Scientist: The target is 2-oxo-4-hydroxy-4-carboxy-5-ureidoimidazoline decarboxylase from Providencia.

Target sequence: MLLIKKFILPLTLLLTSNYAFSNQTYTIDELNSMSADNYEKSLSAIFEDTTWPIVEAAKQRPFTGFVDMYIDIVNVVENAGTDKQLELIKSHPELACKTLRNNDIALLSQGEQSSAGLNECTETEAKELAQLNETYRQKFGFPFLLAVKNATKEQIFASARARMQNKKETELNIAMQQEYKIVLFRLLDQVK

Starting minibinder: MTPALRAFIKLMRRIIKADLNLDPDDDDDDDFDENDPDQYLPAIREHILVFRRLVEEYLERRA

Co-folded model of the target and the binder:
Amino acid sequence: MLLIKKFILPLTLLLTSNYAFSNQTYTIDELNSMSADNYEKSLSAIFEDTTWPIVEAAKQRPFTGFVDMYIDIVNVVENAGTDKQLELIKSHPELACKTLRNNDIALLSQGEQSSAGLNECTETEAKELAQLNETYRQKFGFPFLLAVKNATKEQIFASARARMQNKKETELNIAMQQEYKIVLFRLLDQVK
Amino acid sequence: MTPALRAFIKLMRRIIKADLNLDPDDDDDDDFDENDPDQYLPAIREHILVFRRLVEEYLERRA
């Protein structure tokens, strides 16, 4: 009986530690006082699998508030040039209905796509979205990017069809604003 | 107005234009009135309210 309790306790502590880390939010004062490494770790999910905008913006601490921090992050991306901007938008998983979606995509992207109803597509909707993604990628050279938190499937399809008609330069500009909007809503969920 | 707030308002306008499928770099868009909330699609209106709330919170901290 004593040996069973020793085995169970370490496993329970391991599970609770992992879960507690995923729920943390931060104040601007906390973000300003962190080490550079802890700041990067705290905001590591904002840009999918990369942190270079977060790391570079941290050099401007202390931030005076949320807006100051957000604008410094956006300015890092704006000043990095087209190649780095394309790298960021290409790192996003494409929008996909759940039956066709890669299960390894980031948790924030999974939650955002779920909120837009992409877990509940018909077979016809799943095929149409996959076709739109392929046509869009062939035309523009990057995935269709849309901030879909609380959007509807109808809004996603309408946006993809309308944006398919844009010139490449216009579409890159629009995609970058969608990137900044995704970043905004992710930061609003993690910074109080 | 601080430089950060001015930059945020400019970015908010660009994001709203992108949501409307308008080129964010087109500064001469006379058909776009950022002060008229009825020109927006209902689903985009929520995002505009978020942007306005952030501006108001920033101004309150400065008062």

All structures here are modelled, and their effects on binding are computed rather than measured.

What happens with tyrosine in place of Phe51 and asparagine in place of Leu54, on the binder's second helix?

Colleague: Predicted affinity is about the same, so the starting design remains the template. Both original residues touch the target's Leu184, and Leu54 also reaches its Leu188. Neither replacement keeps a stable contact, so the contacts don't explain the tolerance.

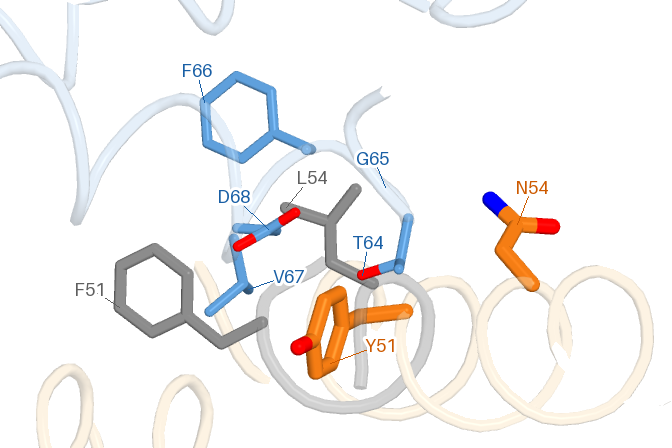
Tyr51 and Asn54 (orange) and the overlaid old side chains (gray) appear with target residues Thr64 through Asp68 (blue). Each close-up shows one of several predicted models, with close polar atoms joined by dashes; the discussion ignores those that don't recur across predictions.

Scientist: And lysine in place of both Ala18 and Asp25?

Colleague: The calculation strongly disfavors this mutant. Ala18, on the first helix, sits against the target's Ile174 and Gln177, while Asp25, in the loop, hydrogen-bonds to its Asn173. The mutant has no reliable placement. Crowding or the charge reversal could be responsible.

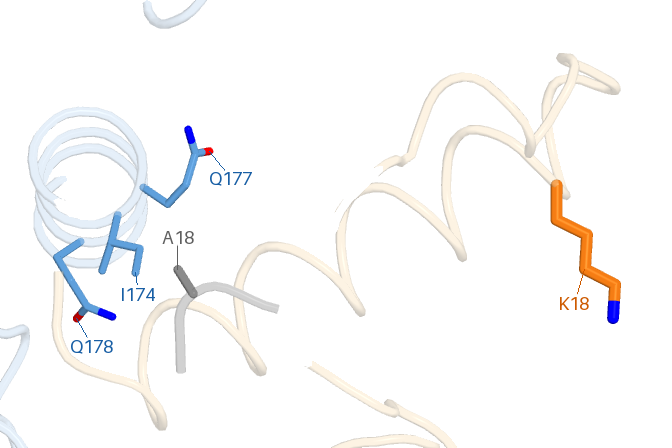
Lys18 is overlaid on the template's pose beside target Ile174, Gln177 and Gln178.

Scientist: What about arginine in place of Ile15 and alanine in place of Arg62?

Colleague: Predicted affinity decreases sharply, and the binding position becomes uncertain. Ile15 nestles against target Gln177, Tyr180 and Lys181, whereas Arg62 only grazes target Thr64. A long, positive side chain beside that lysine is the likelier problem.

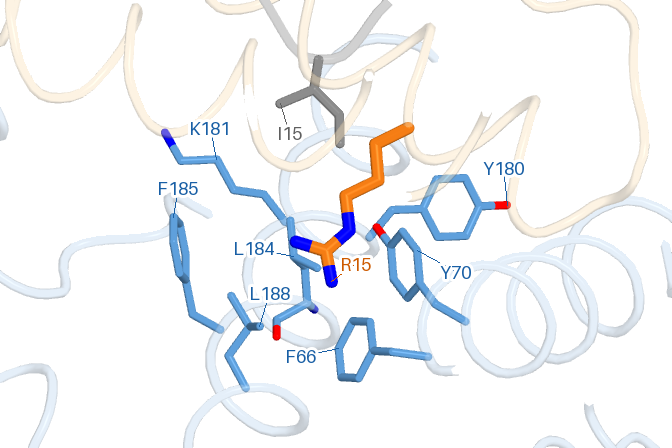
Arg15 is overlaid on the template's pose with target Tyr70, Tyr180, Lys181 and Leu184.

Scientist: Threonine in place of Ile15, with histidine in place of Asp19?

Colleague: That is strongly disfavored. Asp19 hydrogen-bonds to target Gln178 and forms a salt bridge with target Lys181. The mutant docks differently and loses both bonds, with His19 meeting the target's Asn150 and Phe185, and Thr15 its Lys181 and Phe185.

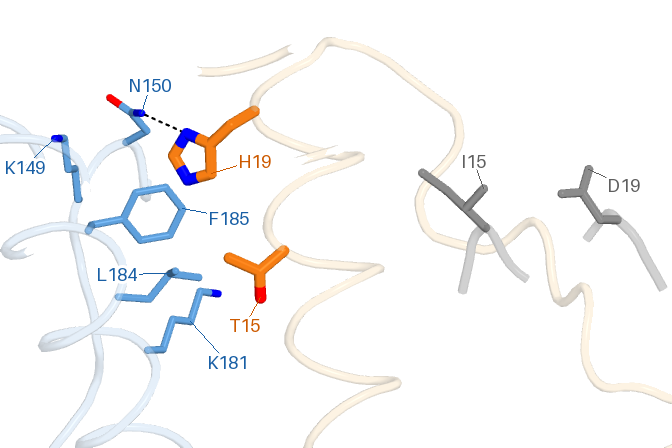
Thr15 and His19, with the old binder overlaid, appear near target Asn150, Lys181 and Phe185.

Scientist: How about valine in place of Arg14 and tyrosine in place of Phe51?

Colleague: There is a large decrease in predicted affinity. Val14 retains arginine's contact with target Gln177, but position 51 moves from target Leu184 to Phe185. The binder's Leu11 loses target Tyr180, and its Asp23 loses its hydrogen bonds. Tyr51 is tolerated in the earlier pairing, which casts suspicion on valine without isolating it.

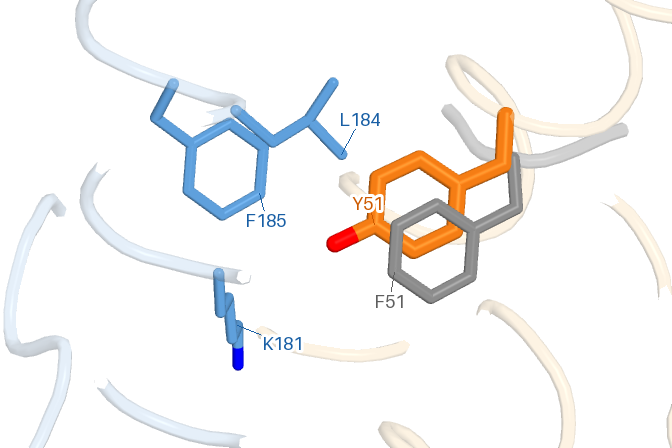
Tyr51 is shown with target Lys181, Leu184 and Phe185.

Scientist: What about arginine in place of Ala4 and glutamine in place of Ala7?

Colleague: Predicted affinity increases, and this mutant becomes the template. Early in the first helix, Ala4 touches target Asp68. Arg4 keeps that contact, reaches target Ile71 and forms a salt bridge with target Asp72, while Gln7 rests on Ile71 as alanine does. A positive charge plausibly suits this acidic patch, though neither change is tested alone.

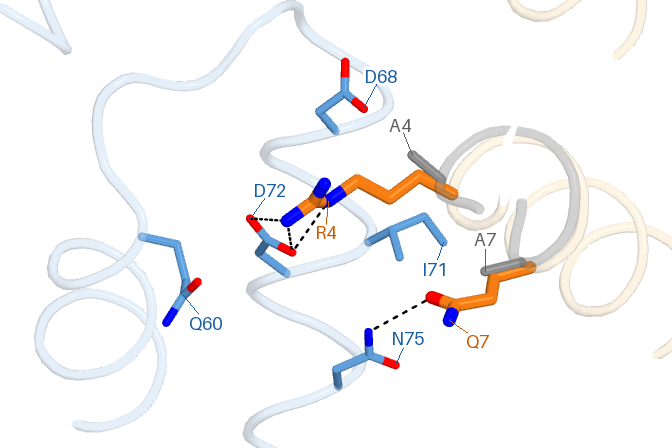
Arg4 and Gln7 are shown with target Asp68, Ile71 and Asp72.

Scientist: On the second helix, serine in place of Ala43 and tyrosine in place of Glu46?

Colleague: The calculation is indifferent, so the template stays. The original residues only skim the target. Ser43 adds a hydrogen bond to its Gln155, and Tyr46 lies against its Asn150 and Phe185, without evident benefit.

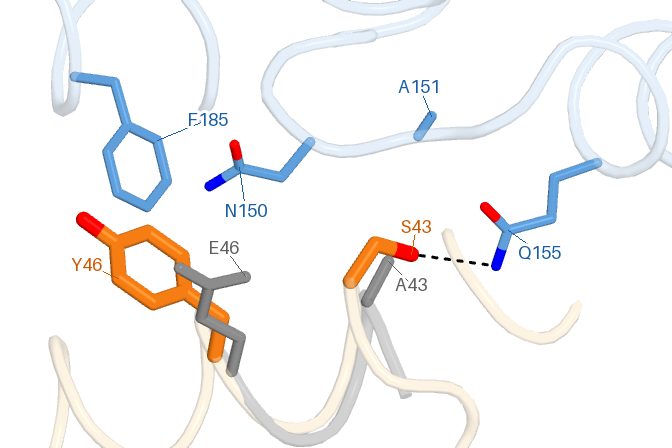
Ser43 and Tyr46 appear with target Asn150, Gln155 and Phe185.

Scientist: And serine in place of Ala43 with asparagine in place of Arg62?

Colleague: Predicted affinity holds level. Ser43 again bonds to target Gln155, while Asn62 gives up the salt bridge that this template's Arg62 makes with target Asp68. The effects may cancel, or both may be small.

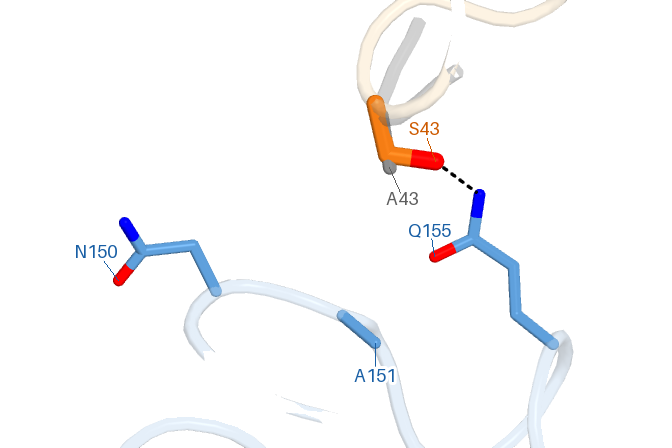
Ser43 is shown with target Asn150, Ala151 and Gln155.

Scientist: Lysine in place of Arg61 and alanine in place of Arg62?

Colleague: This is neither favored nor disfavored. Arg61's glancing contact with target Thr64 and Gly65 disappears, as does Arg62's salt bridge, suggesting that both are dispensable.

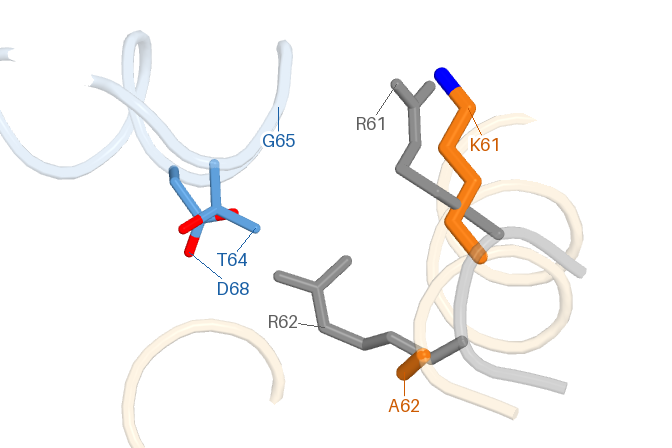
Lys61 and Ala62 appear with target Thr64, Gly65 and Asp68.

Scientist: What about tyrosine in place of Arg4 and glycine in place of Asp19?

Colleague: Predicted affinity decreases steeply, and no dependable docking emerges. The changes remove the charges that pair with target Asp72 and Lys181, and glycine may also loosen the first helix.

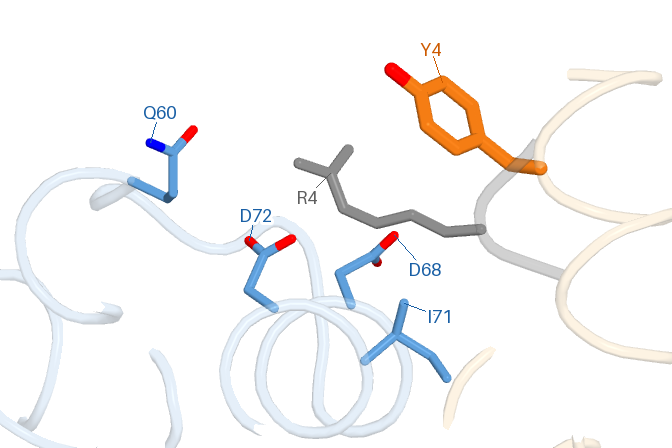
Tyr4 is overlaid on the template's pose near target Asp68, Ile71 and Asp72.

Scientist: Threonine in place of Glu46 and glycine in place of Leu54?

Colleague: The calculation disfavors them. Glu46 only brushes target Asn150, but Leu54 now lies against target Phe66, Leu184 and Leu188. Neither replacement holds a contact, and the binder shifts. Since the Asn54 mutant is tolerated, glycine's flexibility may matter beyond the lost packing.

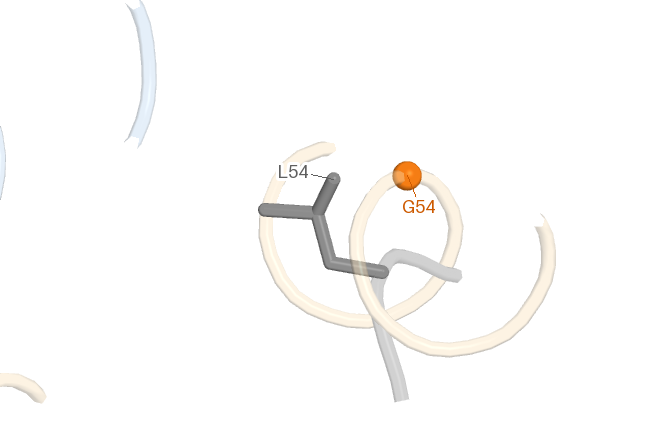
Gly54 is shown with the old binder overlaid and no target residue close enough to draw.

Scientist: How about leucine in place of Phe51 and lysine in place of Leu54?

Colleague: Predicted affinity decreases. Leu51 keeps target Leu184 and adds Leu188, but Lys54 hardly reaches that hydrophobic patch, which probably suits a charge poorly. The binder shifts, and its His47 loses hold of target Lys181.

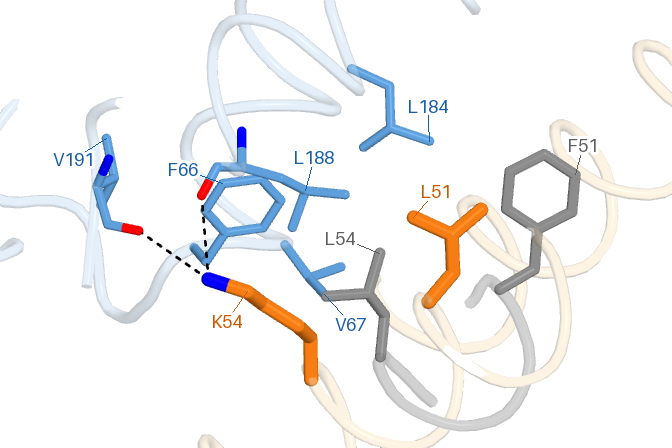
Leu51 and Lys54 appear with target Phe66, Leu184 and Leu188.

Scientist: Phenylalanine in place of His47 and histidine in place of Arg62?

Colleague: This mutant is favored by the calculation and becomes the template. Phe47 gives up histidine's hydrogen bond to target Lys181, but still lies against that lysine and target Phe185, and adds Leu184. His62 touches target Thor64 and exchanges the salt bridge to target Asp68 for a hydrogen bond. A nonpolar ring probably suits the surface around Leu184, although the two changes cannot be separated.

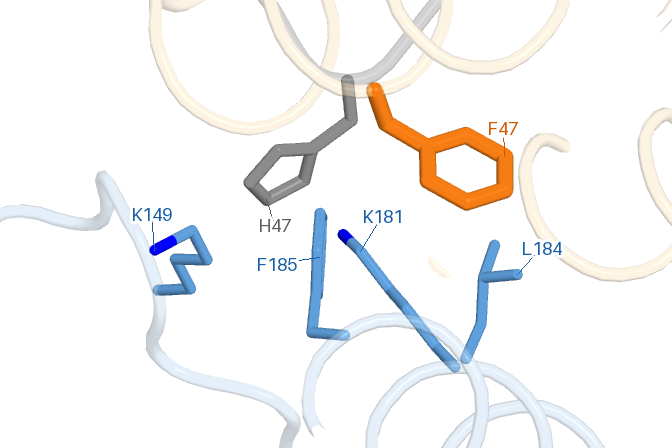
Phe47 is shown with target Lys181, Leu184 and Phe185.

Scientist: What about glutamate in place of Asp19 and aspartate in place of Pro42?

Colleague: That pair is disfavored. Glu19 preserves the bonds to target Gln178 and Lys181, while Asp42 loses proline's faint contact with target Asn150 and Gln155. Other contacts come and go, leaving no clear explanation.

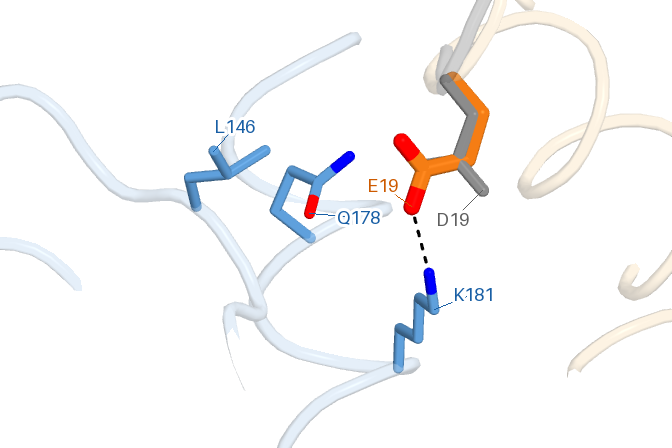
Glu19 appears with target Leu146, Gln178 and Lys181.

Scientist: Tyrosine in place of Ile15 and isoleucine in place of Leu54?

Colleague: Predicted affinity decreases greatly. Tyr15 keeps isoleucine's partners and hydrogen-bonds to target Tyr70, but the binder's Leu11 loses target Tyr70 and Tyr180. Ile54 leaves leucine's patch for target Val67. The bulky tyrosine may disturb its neighbors' packing.

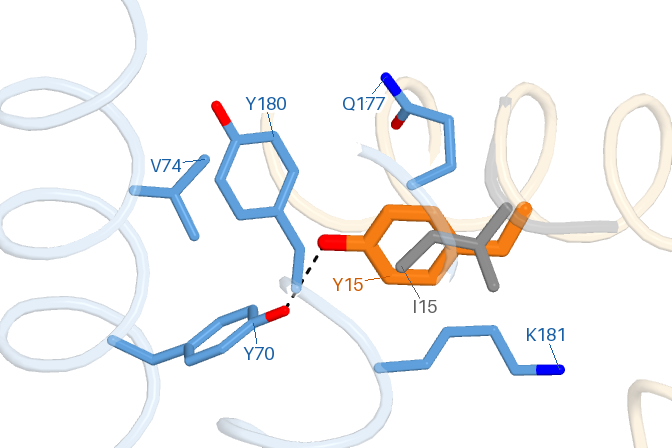
Tyr15 is shown with target Tyr70, Gln177, Tyr180 and Lys181.

Scientist: In the loop, tyrosine in place of Asp23 and methionine in place of Pro24?

Colleague: The calculation disfavors this mutant. Position 23 moves from target Thr170 to Gln155, and Met24 loses proline's fit against target Asn173, Ile174 and Gln177. The first helix also sheds contacts, so proline's rigidity may help organize this region.

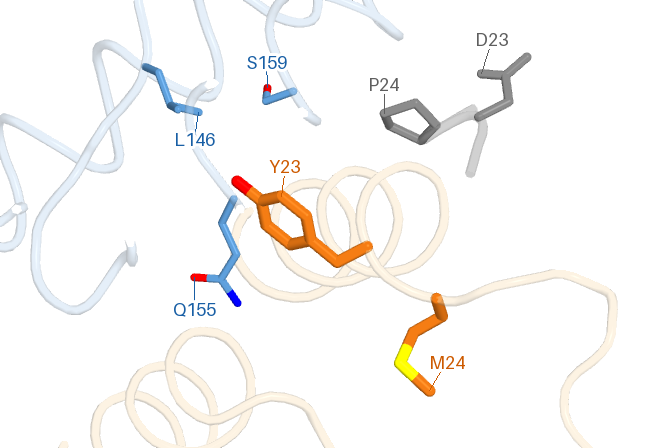
Tyr23 and Met24, with the old binder overlaid, appear with target Leu146, Gln155 and Ser159.

Scientist: And serine in place of Ala43 with glutamine in place of Ala63?

Colleague: Predicted affinity is essentially unchanged, and the template stays. Ser43 keeps alanine's contact with target Ala151, adds Asn150 and bonds to Gln155. Position 63 has no lasting contact either way.

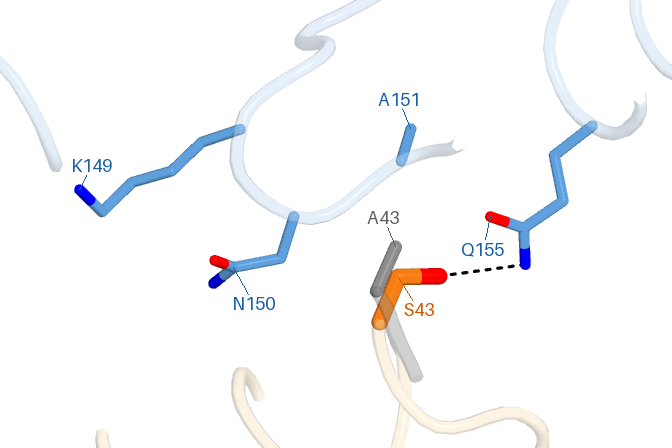
Ser43 appears with target Lys149, Asn150, Ala151 and Gln155.

Scientist: Which design is best overall?

Colleague: The one carrying Arg4, Gln7, Phe47 and His62. It is strongly favored over the start, and its interface is predicted with confidence.

Its sequence is: MTPRLRQFIKLMRRIIKADLNLDPDDDDDDDFDENDPDQYLPAIREFILVFRRLVEEYLERHA

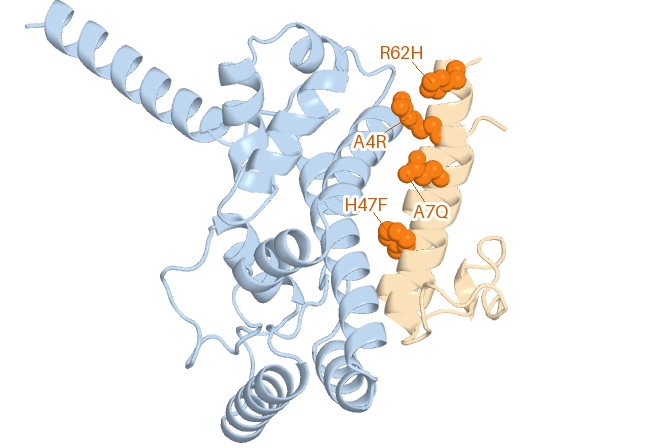
The whole complex shows the target in pale blue, the binder in pale orange and the changed side chains as orange spheres.

Scientist: So what does this target want from a binder?

Colleague: The predictions favor a hydrophobic center, with the binder's Phe8, Leu11, Met12 and Ile15 covering the surface around target Tyr70 and Tyr180, and its Phe47 and Leu54 meeting the patch around target Leu184. They favor complementary charges on either side: a positive residue at binder position 4 for target Asp68 and Asp72, and aspartate at 19 for target Lys181 and Gln178. A small Ala18 and a rigid Pro24 complete the fit against target Ile174.

They disfavor mutants with polar or bulky residues at binder position 15, histidine or glycine at 19, glycine or lysine at 54, or disrupted loop contacts, though each comes paired with another change. Extra contacts from positions 43 and 46 bring no predicted gain.